The starting design is a nanobody (VHH) of 123 residues, modelled against a DNA primase/nucleoside triphosphatase C-terminal domain-containing protein from Micrococcaceae. Every structure and binding outcome here comes from computation rather than experiment.

The target, possibly one domain of the full protein: MPANHFEEFLAEAVVPDREPGLGLGRDELYGLYTSWCLIHKAQLQSPDALWDALAEHGINPDSNNLSMTGPAAADYIVASAPPLV

The starting nanobody: EVQLVESGGGLVQAGGSLRLSCAASGFTFRYNIMGWYRQAPGKQRVVVASISNTGDAGYSNSVKGRFTISRDNAKNTVYLQMNSLKPEDTAVYYCAKIEFYGRNPGGSFKLYWGQGTQVTVSS

The two are predicted to dock like this:
Amino acid sequence: MPANHFEEFLAEAVVPDREPGLGLGRDELYGLYTSWCLIHKAQLQSPDALWDALAEHGINPDSNNLSMTGPAAADYIVASAPPLV
Amino acid sequence: EVQLVESGGGLVQAGGSLRLSCAASGFTFRYNIMGWYRQAPGKQRVVVASISNTGDAGYSNSVKGRFTISRDNAKNTVYLQMNSLKPEDTAVYYCAKIEFYGRNPGGSFKLYWGQGTQVTVSS
């Protein structure tokens, strides 16, 4: 039961998308969770643990209406920004 | 339509400061994550800073401690305060609206840009 922080992560880093979009995919969700863990100095759990926690909250990592917010979102964007042409 | 208009660029000596502004319209500003990117001559456009809809900031390692991003939701404006400027900061600076695509092949972000403002730092 070591990974109780998922409820905190979801409460702080994701919100329902208020503008219609495609939701967040698996890479975005795990990347965002990674940024959240770094900021909170929390122990990073496996992707499978995150997927299990999402399922318990009724969240499908392949089909959702979520967007990202908070300090984790700001870190994730800077850490993950692709080079642009 | 999304419109982003940058201003505040110019010529400054190394060690100096500039403050960039970006006026935004055509979308609900307070719901959106914003950023600043820059493009040096002959280089790719790269992220400088981001700011969440709630005001939380992120910075690239190259500007951390010298640049500050902020926003004023009442004025639909995002700012970049640039201190301790170096010649390598010379670039066109672009304000960006950041939108996520979920399962988008090749990237998670769609970016809307302004026309940019030139910052030139002389030694």
């Amino acid at each position: 039961m070591p990974a109780n922080h998922f409820e905190e992560f979801l409460a702080e880093a994701v919100v329902p998308d208020r503008e219609p979009g495609l939701g967040l995919g698996r890479d975005e969700l795990y990347g965002l969770y990674t940024s959240w863990c770094l900021i909170h100095k929390a122990q990073l759990q496996s992707p499978d643990a995150l997927w299990d926690a999402l399922a318990e909250h009724g969240i499908n990592p392949d089909s959702n209406n979520l967007s990202m917010t908070g300090p984790a979102a700001a870190d994730y964007i800077v850490a993950s920004a692709p080079p642009l042409v | 339509e999304v419109q982003l208009v940058e201003s505040g660029g110019g010529l400054v000596q190394a060690g100096g400061s500039l403050r960039l502004s970006c006026a935004a319209s055509g979308f609900t500003f307070r719901y959106n994550i914003m950023g600043w990117y820059r493009q040096a001559p002959g280089k790719q456009r790269v992220v400088v800073a981001s700011i969440s809809n709630t005001g939380d900031a992120g910075y690239s390692n190259s500007v951390k401690g010298r640049f500050t991003i902020s926003r004023d939701n009442a004025k639909n404006t995002v700012y970049l305060q640039m201190n301790s400027l170096k010649p390598e900061d010379t670039a066109v600076y672009y304000c960006a609206k950041i939108e996520f695509y979920g399962r988008n092949p090749g990237g998670s972000f769609k970016l809307y840009w302004g026309q940019g403002t030139q910052v030139t730092v002389s030694s």

Numbering runs sequentially along each chain, with no antibody scheme. In the starting pose, binder Ile33, Ile98 and Phe100 gather around target Ile77, which lies in a helix, and Ile33 and Phe100 also reach target Met68. The binder's CDR2 runs along target Thr69 to Ala74, while Tyr31 in its CDR1 rests on target Arg18. The framework takes part too, with binder Val47 against target Val78 and Ala81, and binder Arg45 and Trp113 at target Leu84.

The first mutant carries Phe109Leu in CDR3, a substitution predicted to improve binding. The phenylalanine lies against target Tyr76, Ile77, Ser80, Ala81 and Pro82. Leucine keeps only Pro82 of these, but its backbone now hydrogen-bonds to the backbone of target Pro83 and Val85. Elsewhere, binder Phe100 gains target Leu24, and binder Val47 loses target Ala81. The smaller side chain may let the target's C-terminal tail settle alongside CDR3. This mutant becomes the current lead.

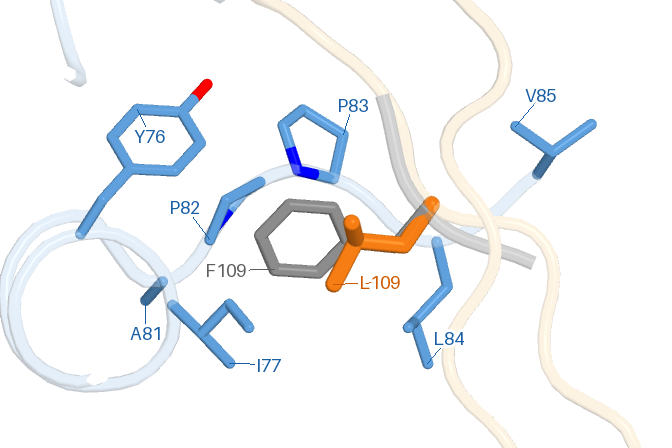
Phe109Leu with target Tyr76, Ile77 and Ala81 to Val85, the old side chain in gray, the new one in orange and the target's residues in blue. Throughout, dashed lines are the polar contacts of just the one model drawn; the text goes by what most predictions agree on, which may be fewer bonds.

The binder with Phe100Trp, also in CDR3, is predicted to be a far weaker hit than the current lead. Phe100 sits among target Leu24, Met68, Tyr76 and Ile77, a hydrophobic cluster well suited to a phenyl ring. With tryptophan, no reliable pose emerges, so there are no new contacts to read. The larger indole plausibly does not fit, and phenylalanine stays.

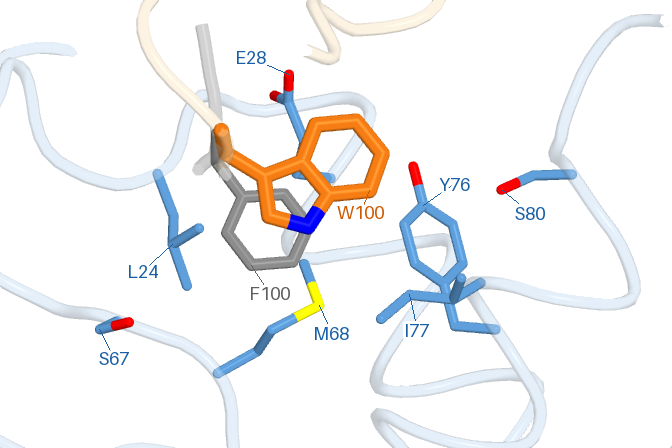
Phe100Trp among target residues including Leu24, Met68, Tyr76 and Ile77.

Against the target, the CDR2 mutant Ser50Phe is computed to perform far worse than the current lead. Serine hydrogen-bonds to the backbone of target Ala74 and fits against target Ile77, whereas the mutant cannot be placed with confidence. Phenylalanine has no hydroxyl to make that bond, and its ring probably crowds the helix.

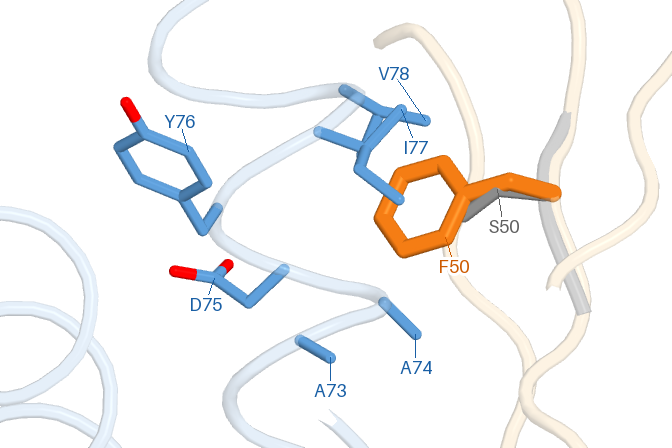
Ser50Phe laid onto the earlier design's pose, with target Ala73 to Val78.

For Asn53Gln, in CDR2, the predicted result is a gain in binding over the current lead. Asparagine hydrogen-bonds to target Thr69. Glutamine keeps that bond and also reaches the backbone of target Met68, presumably because its extra methylene carries the amide farther. The gain comes despite the loss of a hydrogen bond from binder Arg103 to the backbone of target Leu22. Gln53 joins Leu109 in the current lead.

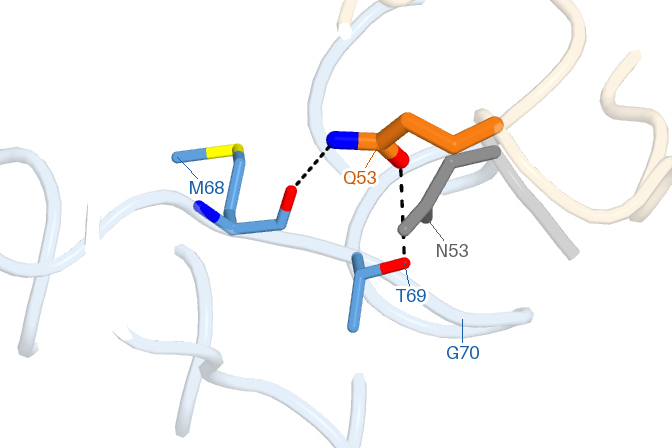
Asn53Gln beside target Met68, Thr69 and Gly70.

Phe100Pro is predicted to make little or no difference to binding. Of the ring's partners, target Leu24, Met68, Tyr76 and Ile77, proline retains only Met68, while binder Gln44 in the framework picks up target Leu84. The contacts do not really explain why so much packing can go at no apparent cost. Taken with the tryptophan result, this suggests that the site tolerates shrinking better than enlarging. The current lead keeps Phe100.

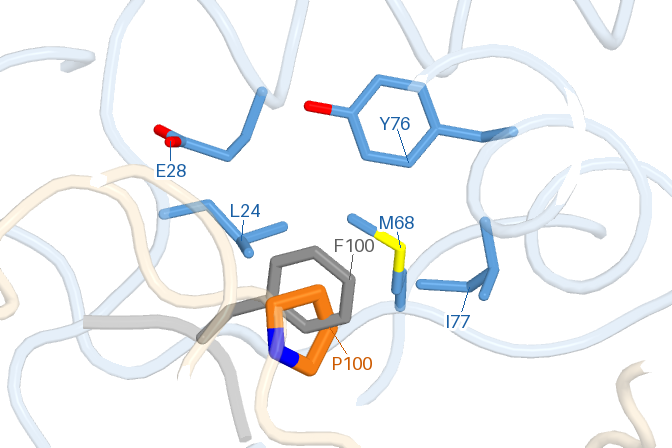
Phe100Pro with target Leu24, Glu28, Met68, Tyr76 and Ile77.

With Ser50Asp, the binder is expected to be a much weaker hit than the current lead. Serine's hold on target Ala74 and Ile77 gives way to a complex with no dependable pose. Aspartate is much smaller than phenylalanine, but it is still larger than serine, and burying its charge against a nonpolar helix face would be costly. Both substitutions point to a tight site suited to a small, neutral side chain.

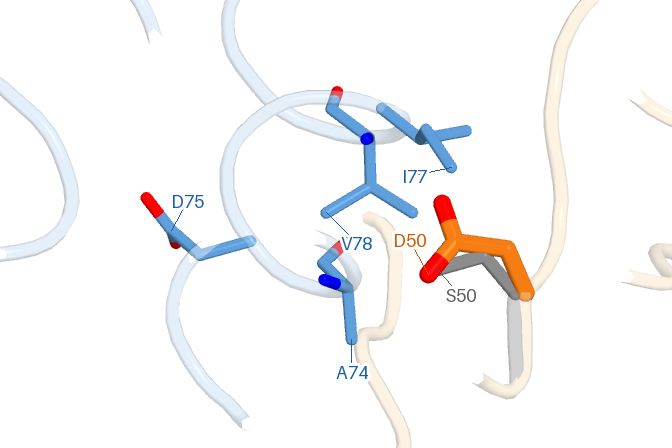
Ser50Asp laid onto the earlier design's pose, with target Ala74, Asp75, Ile77 and Val78.

The Arg103Pro mutant, altered in CDR3, performs worse than the current lead in the prediction. Arginine only grazes target Leu22, Ser63 and Asn64, and proline only grazes target Gly21. Farther off, binder Tyr31 loses its packing against target Arg18. Since the arginine makes so little direct contact, the cost may come from proline restricting the backbone and reshaping the loop.

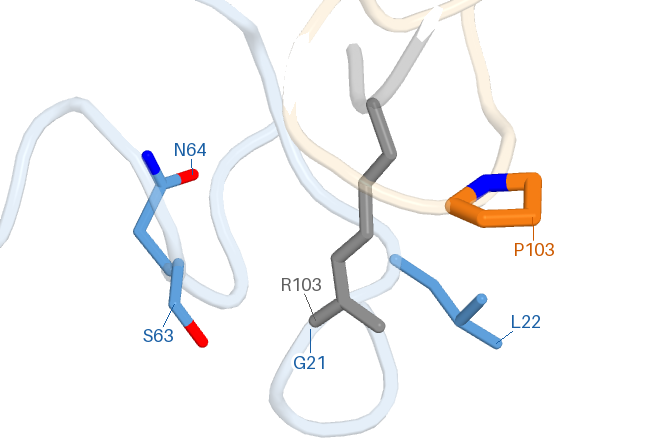
Arg103Pro with target Gly21, Leu22, Ser63 and Asn64.

Next door, Gly102Phe gives a computed loss of binding relative to the current lead. Glycine lightly brushes target Leu22 to Gly25 and Glu28. Phenylalanine packs instead against target Gly21 and Asp62, and binder Tyr31 again parts from target Arg18. New packing does not guarantee a better interface: making room for the ring may shift the loops around it.

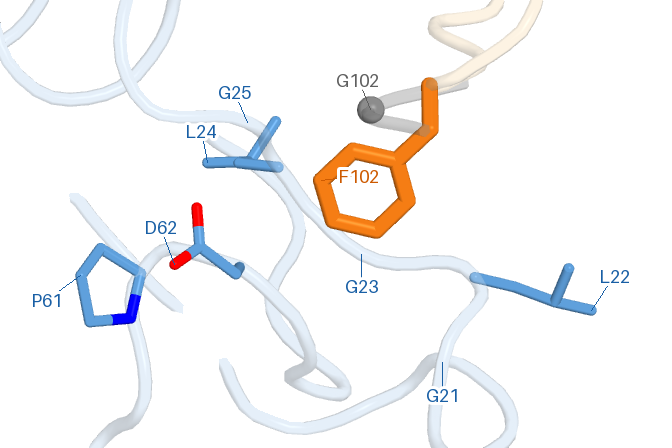
Gly102Phe with target Gly21 to Gly25, Pro61 and Asp62.

Ser50Phe, tried again now that Gln53 is present, is expected to impair binding severely. As before, serine bonds to the backbone of target Ala74 and touches target Ile77, while the phenylalanine mutant finds no trustworthy pose. The added hydrogen bond nearby in CDR2 evidently does not compensate for a ring here.

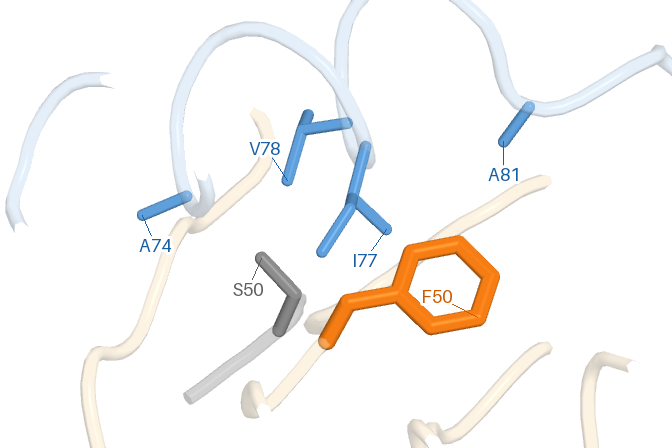
Ser50Phe with target Ala74, Ile77, Val78 and Ala81.

The binder with Asp56Gln, in CDR2, is modelled as a far weaker hit than the current lead. Aspartate lies against target Gly70 and Pro71, where a loop enters the helix, and glutamine keeps only Pro71. The shorter side chain or its negative charge may suit this corner, but such a modest change in contacts does not account for the size of the loss.

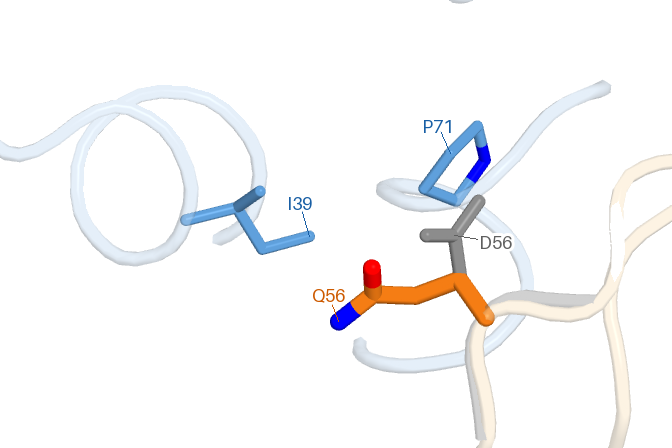
Asp56Gln with target Ile39 and Pro71, the old binder laid onto the new pose.

Against the target, the Gly58Ala mutant is predicted to perform better than the current lead. This CDR2 glycine scarcely reaches target Ala74 and Val78, which lie a turn apart on the helix. Alanine packs against both, so its methyl group seems to fill a small hydrophobic gap. Ala58 is carried forward with Gln53 and Leu109.

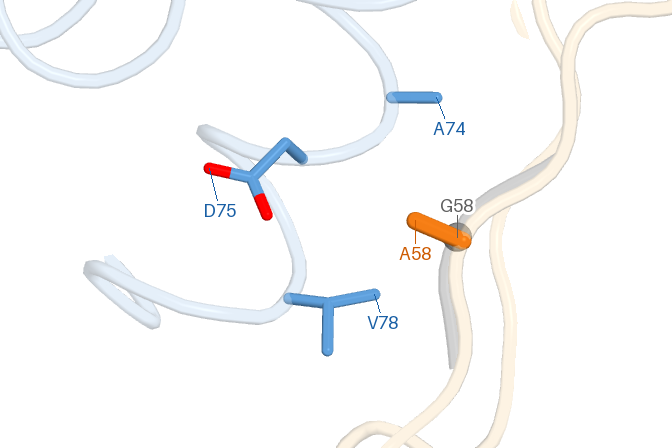
Gly58Ala with target Ala74, Asp75 and Val78.

For Ser108Tyr, in CDR3, the computed result is a large loss relative to the current lead. Serine makes glancing contact with target Glu28, Pro83 and Val85, and tyrosine with Glu28 alone. Binder Arg45 gains packing on target Leu84 and binder Gly102 gains a backbone hydrogen bond with target Gly23, but binder Tyr31 leaves target Arg18. These scattered changes suggest that the interface rearranges around a ring that finds no pocket of its own.

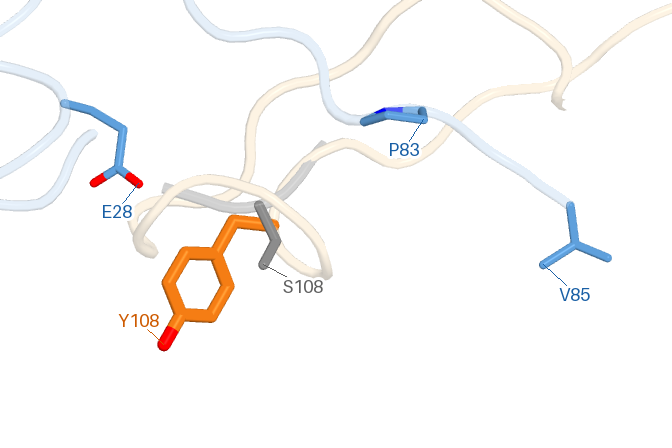
Ser108Tyr with target Glu28, Pro83 and Val85.

Lys110Glu, farther along CDR3, is predicted to impair binding. Lysine just brushes target Val85, and glutamate has no lasting contact with the target. Charge is a possible explanation: the target sequence is acidic overall and ends at Val85, so turning a nearby positive charge into a negative one could add repulsion without any direct contact.

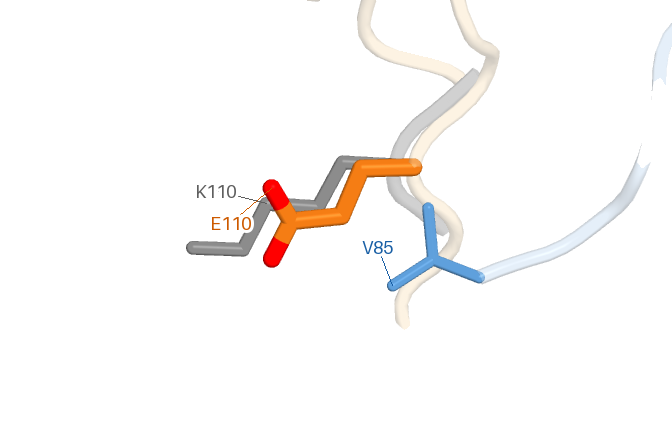
Lys110Glu with target Val85.

With Gly107Ala, the binder is expected to be a weaker hit than the current lead. This CDR3 glycine skims target Asp27, Glu28, Tyr76, Pro82 and Pro83. Alanine keeps only a faint contact with Glu28, against which binder Phe100 now packs. Even a methyl group may be too much here, either because space is short or because the loop needs backbone angles that favor glycine.

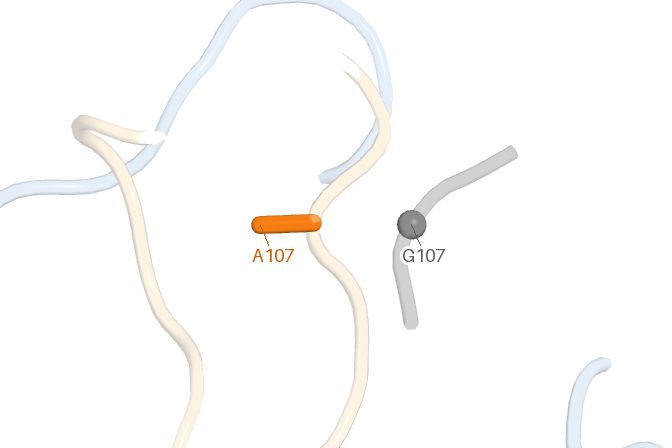
Gly107Ala, the old binder laid onto the new pose, with no target residue near enough to be drawn.

At the same position, the Gly107Asp mutant performs worse than the current lead in the modelling. Glycine's light contacts disappear, aspartate finds no steady partner, and binder Phe100 again picks up target Glu28. Repulsion from target Asp27 and Glu28 may contribute, but neutral alanine also loses ground, so the simpler inference is that a side chain fits poorly here.

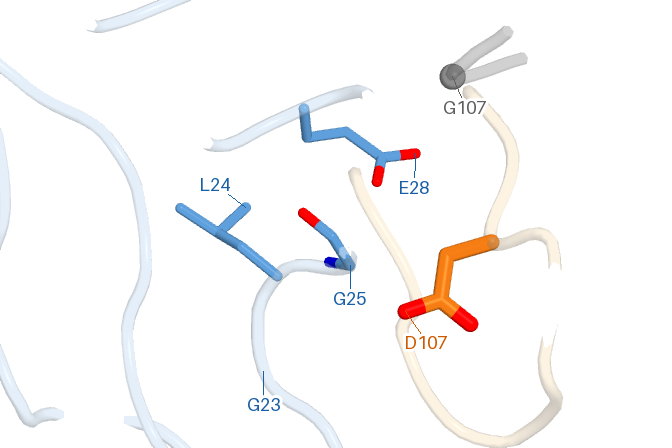
Gly107Asp with target Gly23, Leu24, Gly25 and Glu28, the old binder laid onto the new pose.

Gln53Asn restores the starting residue, and the predicted result is a loss relative to the current lead. Asparagine still hydrogen-bonds to target Thr69, but it gives up glutamine's packing on that residue and the bond to the backbone of target Met68. Binder Ile33 also loses target Ile77, although binder Leu109 gains it and binder Phe100 gains target Glu28. The reversal supports the idea that glutamine's reach matters.

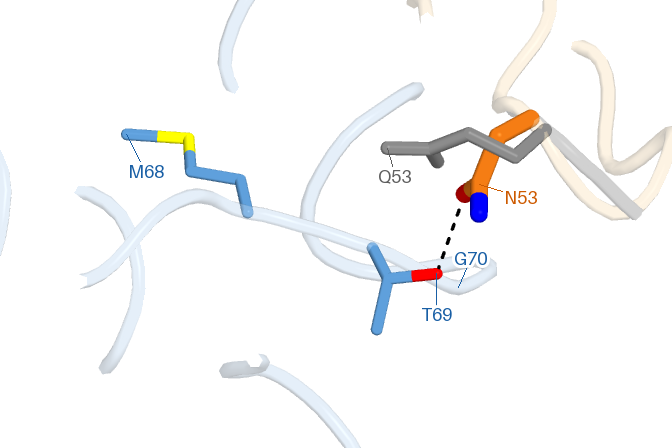
Gln53Asn beside target Met68, Thr69 and Gly70.

Tyr31Gln, in CDR1, is computed to weaken binding. Tyrosine packs against target Arg18, whereas glutamine hardly meets it. An aromatic ring offers arginine a broad face for stacking and cation–π attraction, which a flexible amide is unlikely to replace. Tyr31 stays.

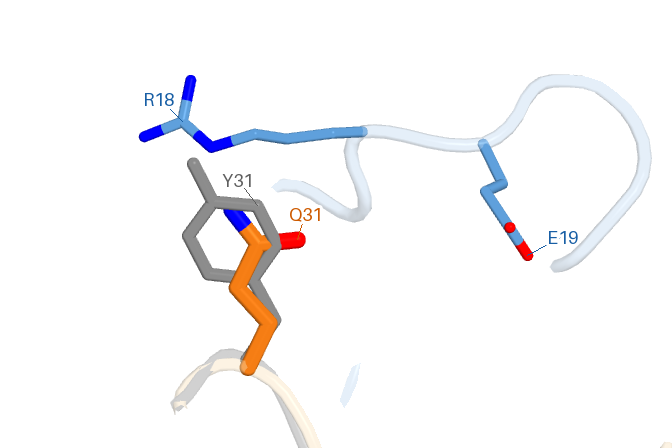
Tyr31Gln with target Arg18 and Glu19.

The best design overall carries Asn53Gln, Gly58Ala and Phe109Leu. It is predicted to bind far better than the starting design, and its interface is modelled with confidence.

Its sequence: EVQLVESGGGLVQAGGSLRLSCAASGFTFRYNIMGWYRQAPGKQRVVVASISQTGDAAYSNSVKGRFTISRDNAKNTVYLQMNSLKPEDTAVYYCAKIEFYGRNPGGSLKLYWGQGTQVTVSS

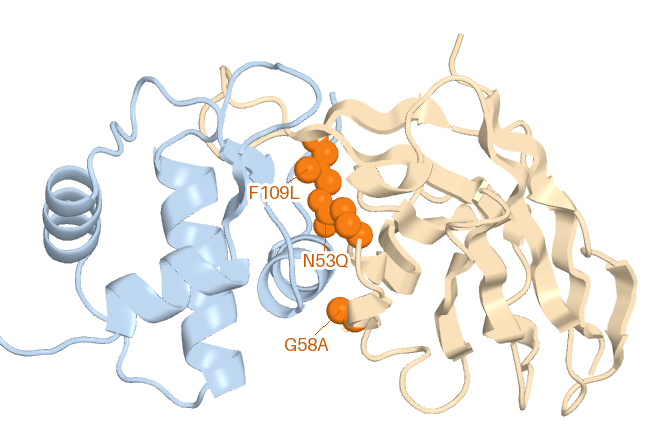
The whole final complex, with the target in pale blue, the binder in pale orange and the side chains of binder Gln53, Ala58 and Leu109 as orange spheres.

For this target, the predictions favor a binder that covers the hydrophobic surface around target Met68, Ile77 and Val78 with closely fitted nonpolar side chains. Binder Ile33, Val47, Ile98 and Phe100 do this, helped by a methyl group at position 58, although proline fares about as well as phenylalanine at 100. In the binder's CDR2, they favor a small hydroxyl at 50 and a long amide at 53, each bonded to target backbone, and aspartate over glutamine at 56.

At the target's C-terminal tail, the favored arrangement has leucine at binder position 109, pairing backbone to backbone with target Pro83 and Val85 and joining binder Leu111 and Trp113 around target Leu84. Toward the other end of the target chain, an aromatic ring at binder 31 rests on target Arg18, a contact lost in several mutants with weaker predicted binding. Binder Asn32 and the backbone of binder Gly106 add hydrogen bonds to target Glu19 and Asp27, respectively.

On the binder, the predictions argue against bulk or negative charge at 50, tryptophan at 100, aromatic rings at 102 and 108, proline at 103, replacing the glycine at 107 and an acidic residue at 110. A residue that only brushes the target is not necessarily free to change: of those tried, only binder Gly58 gives a predicted gain, with a small nonpolar addition facing a nonpolar patch.